The target is the protein with UniProt accession O43061.

Target sequence: YNHSPEIQRSVYTLTGLAPSSKMAFVTMLTVRAANGENEVENTQQDWYYNSTRLLVHRLVKFKPTKSKYPVVVLAMKGIDQWKLDQLQEDGAIVKVVDPLYAHEVVDDVNDIALLDSRWSMMFTKLRVFEMYEYDRICFLDSDILPIKKMDKVFDVHQLSYSKDSVLFPPTLFYKPRRSIFWRRFTEEFAAYGLTRDDLYPYVFAAVSDPGMWHETPPPFKDYFNAGLFVFKPLKAHYKRLMALARFPKLYDNANMMEQSLLNFAYNSAGAFPWESLDWTFNGLWARKNDLPYLKAVHGKHWQPEGSLGYDEDTSKLWWDAFQEMQTYHDQQRNADLY

Starting binder sequence: TVRKLISEAKILLFLASWLIRRAELLLKQGDFESALEELERALRWLQSALDLIREALELARQLGDEDLIQSAEQLIREAEDLLRKAEELIQDARQLAES

Predicted starting complex, target first:
């Protein structure tokens, strides 16, 4: 896609990967229920937990999709211990994280309805960018189902600006047409003492989000889906994301939260353009014709009612995978009795 | 724990419910053999769910936890409704296959 010649950048094409590089798949399990007495009745939390188990199973145990890399579940504080224990037994590395509350992140709480638990959960996901022990992370929403090997998702480029670039943005943010917020961000970022060498090179890659209706293959859209992305955890990029998160008016209409923040931070016209992954790594609104190509399907296929756009063959694929996992665990349970 | 047993049982009831709905679709398509296979799977998952619910109910009664007792008893009623539906569809499938 040749959309913006004015922002042409020298992109270093090497992956920057070495045999000693540490990769991980990371997913997040969040708290939805308000109190533990009602956890039994919280069907949505149970399905997120079971989807997380299926994702772990597919990357750790199921031979056709098994990864050679570890799978980490970031679990928000407050999830029942028996769920965490089961995920560890399933073969995940479980890390408990403290929430990031909206009142701790956003400067002006009047900007939006920031006391909603959805916003607390969104900011907590930014903790994935603090996992500096890894050279590359592939983050996956827990409702992603691998159906083929996923490990090649890590084969993405390190991105840099050339000193000779025609367009080298002087700022650390996407520059809006009006400079009011830009000046404020520049002053704030200078207070952090961040340098160009702290910010480059970087890695950020995701799959284009074509919307609900699409052809096979789907058309490219310069807007990515935040359900799957590959990045290098960098302290400077985390600080930048936290600084941007302070000002929701720059990136969100309250309905798109984390996806809006990340698309703003890694906008193709900005200082840190995203790399487009092959669409087959994140099969959004997958249809029968997509399935032969896809490495993963993305959706809440356990929901029976009112789910527009879910193809019957995709739903069957998901339920067959779920049954295979349950059969696996039943067989392990029976083996433990002897 | 009782909560783990109930959580697992709810998931098996959803799986059985999905298999039953799939069997209804297969019956409309005239694929009676496939519909019977899905219904047989549904019955097995329903039995597994009932085993978990009965264990949960016994433990909830030992604890004296009325909310958990009520939850387990509601799940038994849901499982029994699904069993009746599956059995009706099995009868329908066998009758249609003979005609």
């Amino acid at each position: 896609y040749n959309h913006s010649p004015e922002i042409q950048r020298s992109v270093y094409t090497l992956t920057g990967l070495a045999p000693s590089s540490k990769m991980a798949f990371v997913t997040m399990l969040t708290v939805r229920a308000a109190n533990g007495e009602n956890e039994v009745e919280n069907t949505q939390q149970d399905w997120y937990y079971n989807s997380t188990r299926l994702l772990v199973h597919r990357l750790v145990k199921f031979k056709p999709t098994k990864s050679k890399y570890p799978v980490v579940v970031l679990a928000m504080k407050g999830i029942d211990q028996w769920k965490l224990d089961q995920l560890q037994e399933d073969g995940a590395i479980v890390k408990v994280v403290d929430p990031l509350y909206a009142h701790e992140v956003v400067d002006d709480v009047n900007d939006i309805a920031l006391l909603d638990s959805r916003w607390s959960m969104m900011f907590t996901k930014l903790r994935v960018f603090e996992m500096y022990e890894y050279d590359r992370i592939c983050f996956l929403d827990s409702d992603i189902l691998p159906i083929k090997k996923m490990d090649k998702v890590f084969d993405v480029h390190q991105l840099s600006y050339s000193k000779d670039s025609v367009l080298f943005p002087p700022t650390l943010f996407y520059k809006p047409r009006r400079s009011i917020f830009w000046r404020r961000f520049t002053e704030e970022f200078a207070a952090y003492g961040l340098t160009r060498d702290d910010l480059y090179p970087y890695v950020f890659a995701a799959v284009s989000d074509p919307g609900m209706w699409h052809e096979t293959p789907p058309p490219f859209k310069d807007y990515f889906n935040a359900g799957l992305f590959v990045f290098k955890p960098l302290k400077a990029h985390y600080k930048r994301l936290m600084a941007l998160a302070r000002f929701p008016k720059l990136y969100d209409n309250a309905n798109m939260m984390e996806q809006s923040l990340l698309n703003f931070a890694y906008n193709s016209a900005g200082a840190f353009p995203w790399e487009s992954l092959d669409w087959t790594f994140n099969g959004l609104w997958a249809r029968k014709n997509d399935l032969p190509y896809l490495k993963a399907v993305h959706g809440k296929h356990w929901q029976p009612e009112g789910s527009l756009g879910y193809d019957e063959d995709t739903s069957k694929l998901w339920w067959d995978a779920f049954q295979e996992m349950q059969t696996y665990h039943d067989q392990q349970r029976n083996a433990d009795l002897y | 724990t009782v909560r783990k047993l109930i959580s697992e049982a709810k998931i098996l009831l959803f799986l059985a419910s999905w298999l039953i709905r799939r069997a209804e679709l297969l019956l409309k398509q005239g694929d009676f053999e496939s519909a019977l296979e899905e219904l047989e799977r549904a019955l097995r998952w329903l039995q597994s769910a009932l085993d978990l619910i009965r264990e949960a109910l016994e433990l909830a009664r030992q604890l004296g936890d009325e909310d958990l007792i009520q939850s387990a008893e509601q799940l038994i009623r849901e499982a029994e409704d699904l069993l009746r539906k599956a059995e009706e569809l099995i009868q329908d499938a066998r009758q249609l296959a003979e005609s």

All structures and binding effects described here are computed predictions, and none has been measured.

## Step 1: T1->K/W18->M

The predicted effect of T1->K/W18->M on binding, judged against the starting sequence, is a reduction. The binder gains a positive side chain at its N-terminus and trades a broad aromatic ring in helix 1 for a flexible thioether. Neither sequence has a reliably modelled position on the target, so contacts cannot explain the loss. The start remains the parent sequence.

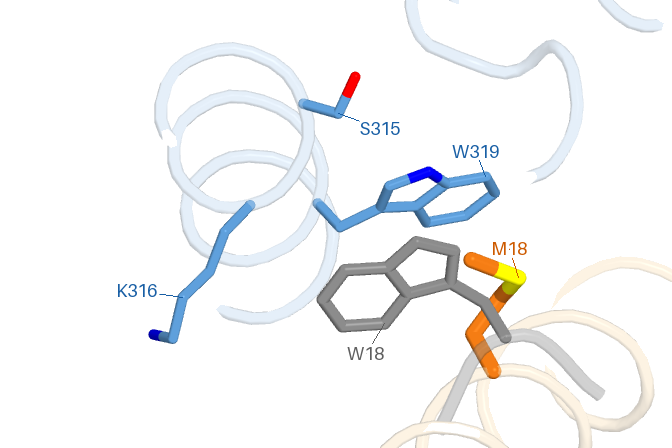
W18->M near target S315, K316 and W319, with the old side chain gray, the new one orange and target residues blue. In every panel, a dashed line is a polar contact in that particular model; only those that persist from model to model count as bonds in the text.

## Step 2: T1->N/I6->V

Here T1->N/I6->V is examined, and predicted binding is diminished by it. Both changes are mild: binder position 1 stays polar, and position 6 in helix 1 stays branched and hydrophobic but loses a carbon. The placement is still uncertain, leaving the cause unknown. Neither change is kept.

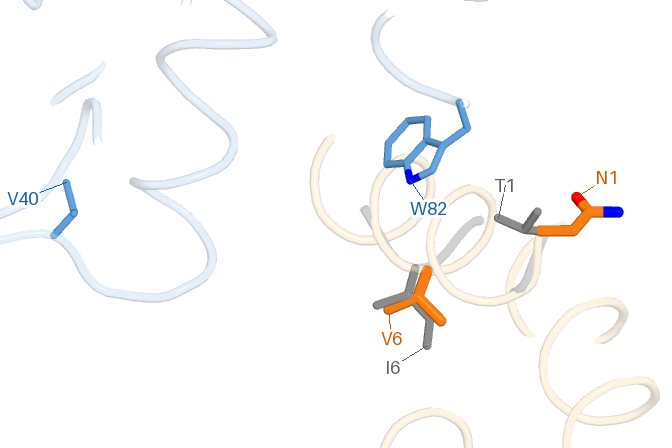
T1->N/I6->V, shown with target V40 and W82.

## Step 3: W18->Y/R21->L

Against the parent sequence, the W18->Y/R21->L variant loses on predicted affinity. In the binder's helix 1, position 18 takes a smaller aromatic ring and position 21 exchanges a positive charge for a hydrophobic side chain. There is no dependable interface to inspect, and the two effects cannot be separated. The parent sequence stands.

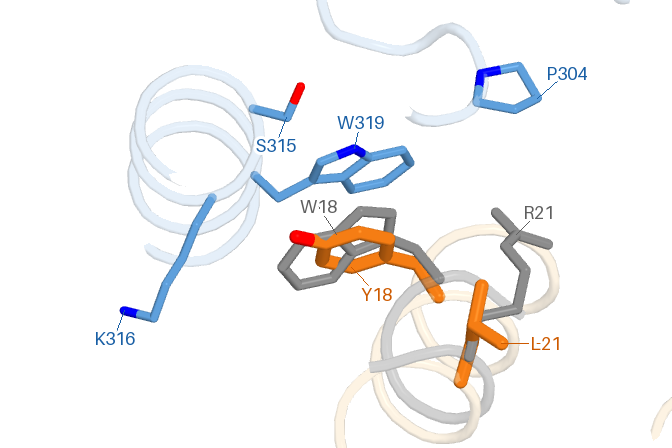
W18->Y/R21->L, shown with target P304, S315, K316 and W319.

## Step 4: T1->S/Q29->R

The effect of T1->S/Q29->R on computed binding is a large improvement. The binder now takes up a well-defined position on the target. Its S1, in the terminal loop, only grazes target W82, while R29 in helix 1 forms a salt bridge with target E312.

Glutamine can offer a carboxylate a hydrogen bond, but arginine adds reach and an opposite charge. This makes R29 the likelier contributor, although the changes are not tested separately. Both enter the parent sequence.

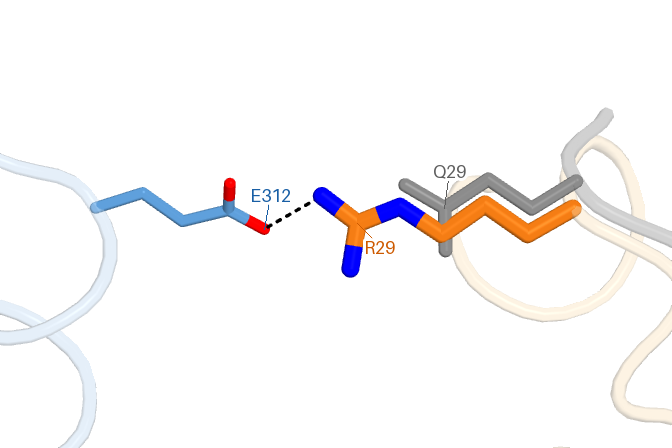
Q29->R, shown with target E312.

## Step 5: L15->I/R29->Q

Here L15->I/R29->Q is examined. Modelled binding is greatly diminished, and the variant is dropped. In the parent sequence, L15 of helix 1 rests against target W319, F322 and Q323, and R29 pairs with target E312. The variant has no reliable placement. Isoleucine branches nearer the backbone and may fit the aromatic patch poorly, while glutamine cannot form the salt bridge. Either could account for the loss.

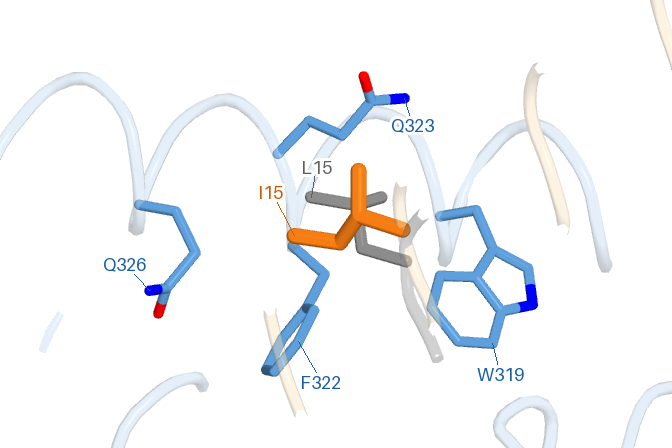
L15->I, shown with target W319, F322, Q323 and Q326.

## Step 6: F14->W/R29->Q

Against the parent sequence, the F14->W/R29->Q variant loses heavily on predicted affinity and is set aside. Binder F14, in helix 1, lies against target T43 and W47 beforehand; afterwards the binder's position is uncertain. The larger indole may crowd that site, but the charge at position 29 is removed too, so tryptophan cannot be judged by itself.

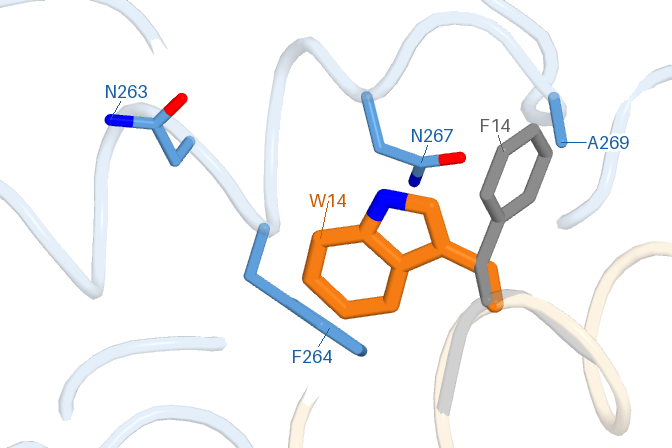
F14->W, with the old binder laid onto the new pose, near target N263, F264, N267 and A269.

## Step 7: K4->L/R29->Q

The expected effect of K4->L/R29->Q on binding, judged against the parent sequence, is a large reduction. Binder K4, early in helix 1, lies against target W82 and hydrogen-bonds to target Q86. Leucine's side chain cannot make that bond, and Q29 gives up the charge pairing with target E312. Losing polar contacts at both ends of the helix may be why no clear binding mode remains. The pair is discarded.

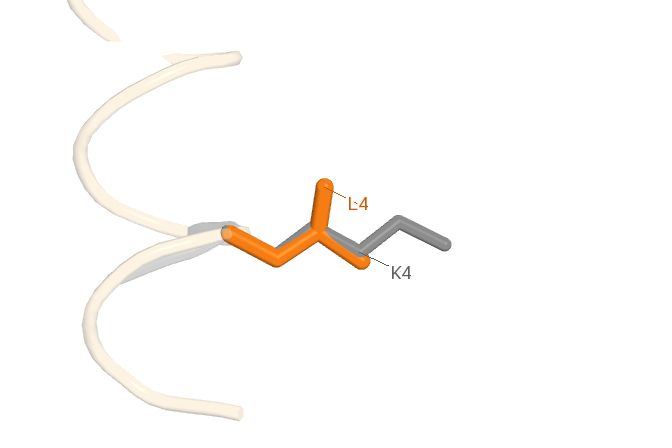
K4->L, with the old binder laid onto the new pose and no target residue close enough to draw.

## Step 8: L15->Q

Here L15->Q is examined, and predicted binding is sharply diminished by it. Leucine's fit against target W319, F322 and Q323 gives way to an uncertain placement, even with binder R29 present. Burying an amide means stripping away its water, and this largely aromatic patch probably offers too little hydrogen bonding in return. The parent sequence keeps L15.

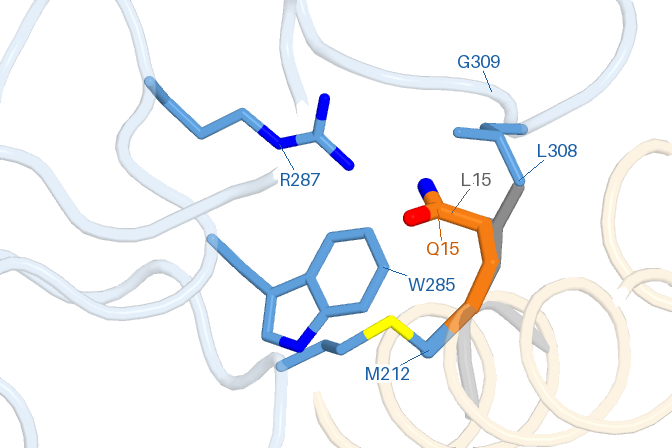
L15->Q, with the old binder laid onto the new pose, near target M212, W285, R287, L308 and G309.

## Step 9: L25->R

Against the parent sequence, the L25->R variant wins on predicted affinity. Leucine at this helix 1 position hardly reaches target E312, whereas arginine forms a salt bridge with it. Elsewhere, binder W18 gains contact with target S315.

Position 25 lies one helical turn from binder R29, so the two point the same way. The gain plausibly comes from facing an acidic site with a positive side chain in place of a hydrocarbon. R25 is carried forward.

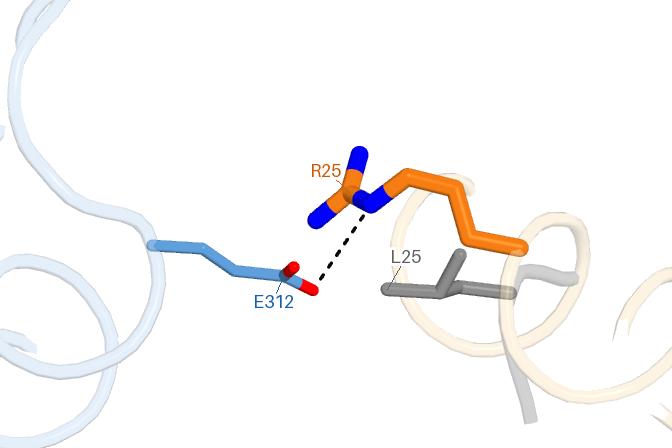
L25->R, shown with target E312.

## Step 10: L12->E

The modelled effect of L12->E on binding, judged against the new parent sequence, is a reduction. Binder L12, in helix 1, sits against target Q326, which glutamate only brushes. The binder also loses the contacts of L15 with target F322 and W18 with target S315, along with R22's salt bridge to target E312.

Binder K10 meanwhile gains a salt bridge with target D46, and both packing and a backbone hydrogen bond with target E41. These additions apparently fail to repay the losses along the helix. L12 stays.

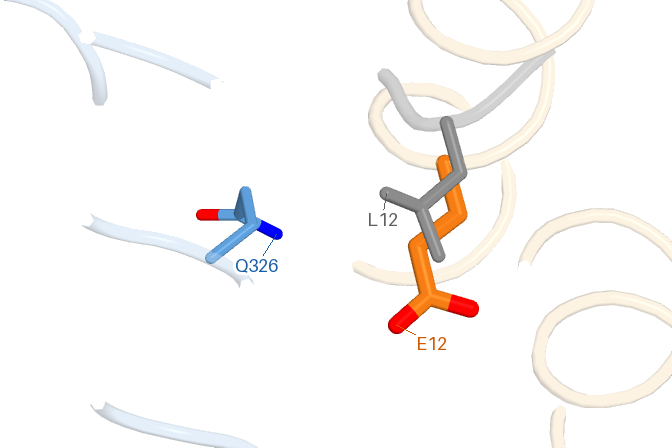
L12->E, shown with target Q326.

## Step 11: K4->N

Here K4->N is examined. Computed binding is much diminished, and the binder can no longer be placed with confidence. Lysine's long chain lets it lie against target W82 while hydrogen-bonding to target Q86. Asparagine can donate a hydrogen bond, but it is uncharged and probably too short to do both jobs. K4 is retained.

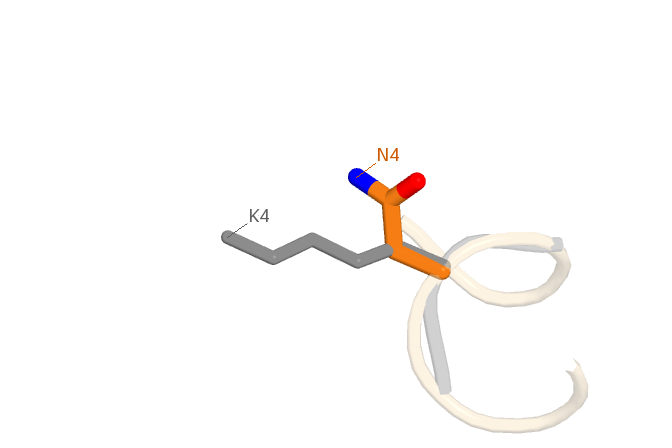
K4->N, with the old binder laid onto the new pose and no target residue near enough to show.

## Step 12: K10->N

Against the parent sequence, the K10->N variant wins on computed affinity. Binder K10, in helix 1, has no lasting contact with the target, whereas N10 hydrogen-bonds to the backbone of target Q44. Binder I11 also comes into contact with target W319.

A short amide has less freedom to lose than lysine when it is held in place, which may make it a better partner for nearby backbone. Compare position 4: the same substitution has opposite effects in different surroundings. N10 joins the parent sequence.

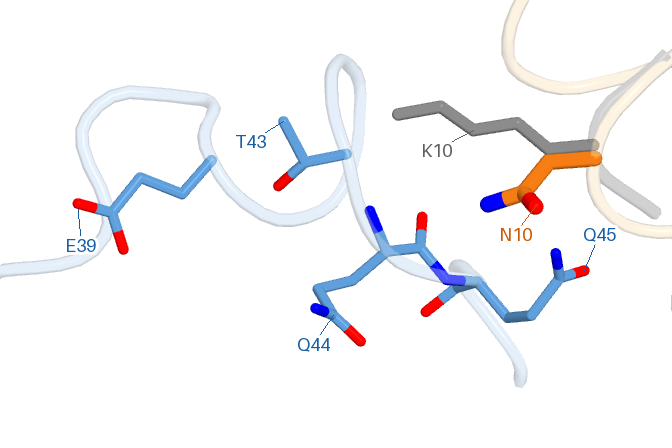
K10->N, shown with target E39, T43, Q44 and Q45.

## Step 13: W18->M

The predicted effect of W18->M alone on binding is a large reduction. Binder W18 spans target S315, K316 and W319, while methionine reaches only W319. Binder I11 loses contact with target N50 and W319, and binder R22 shifts its salt bridge from target E312 to D320.

New contacts form between binder R3 and target V40, and through a salt bridge between binder E8 and target R333, but they do not compensate. The broad, rigid indole seems to help seat the whole helix, a reading consistent with step 1. W18 is kept.

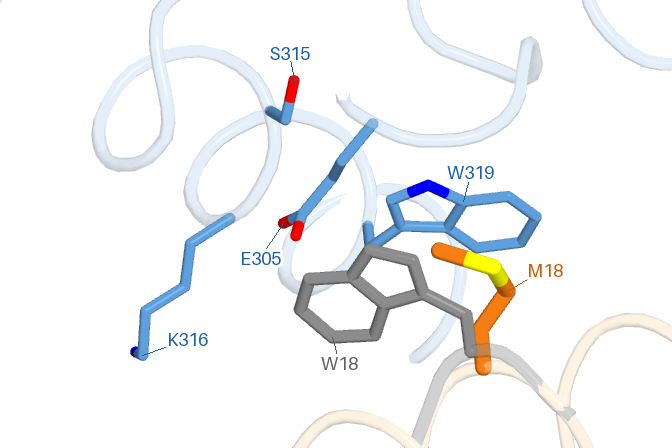
W18->M, shown with target E305, S315, K316 and W319.

## Step 14: K4->L

Here K4->L is examined by itself. Predicted binding is greatly diminished, and the binder's placement becomes unreliable. Leucine could in principle cover part of target W82, but it lacks lysine's charge and its hydrogen bond to target Q86. Since binder R29 is intact, this change is damaging even without its partner from step 7. Taken with K4->N, it suggests that the position needs both length and a polar, perhaps positive, tip. The change is not kept.

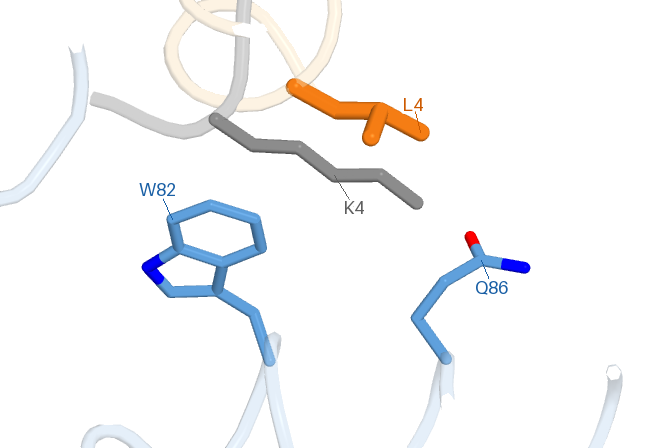
K4->L, shown with target W82 and Q86.

## What the target wants

The best design is the sequence from step 12. It carries T1->S/K10->N/L25->R/Q29->R and is predicted to bind far better than the start.

Final binder sequence: SVRKLISEANILLFLASWLIRRAERLLKRGDFESALEELERALRWLQSALDLIREALELARQLGDEDLIQSAEQLIREAEDLLRKAEELIQDARQLAES

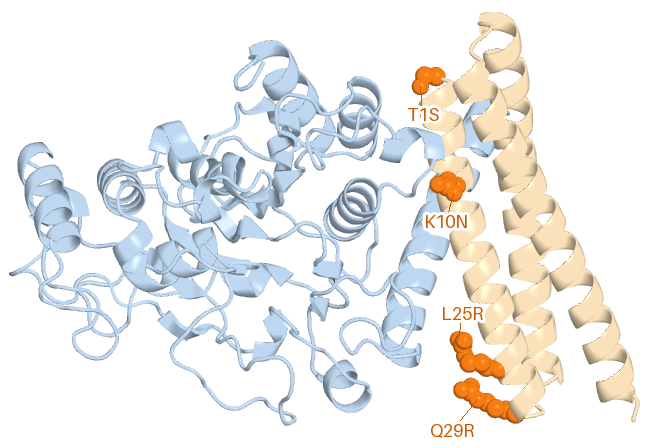
The whole final complex, with the target pale blue, the binder pale orange and side chains that differ from the start as orange spheres.

The predictions favor a binder whose helix 1 presents a hydrophobic middle flanked by polar contacts. In the middle, binder I11 meets target W47, N50, W319 and F322, and binder F14 meets target Q45 and W47. Leucine is preferred at position 15, against target W319, F322 and Q323, and tryptophan at 18, across target S315, K316 and W319. From helix 2, binder W45 rests on target Q323 and Q326 and hydrogen-bonds to the former. The roles of I11, F14 and W45 rest on modelled contacts, since none is changed alone.

Toward the binder's N-terminus, the predictions favor lysine at 4 for target W82 and Q86, with binder S7 also against W82, and asparagine at 10 for the backbone of target Q44. At the other end of the helix they favor positive charge: binder R22, R25 and R29 all pair with target E312, and R25 also reaches target E305. R22 additionally lies against target K316, despite their like charges.

The changes to avoid, by these predictions, are asparagine or leucine at binder position 4, glutamate at 12, glutamine at 15 and methionine at 18. R29 is also worth preserving: every variant that gives it up fares far worse, though each carries a second change.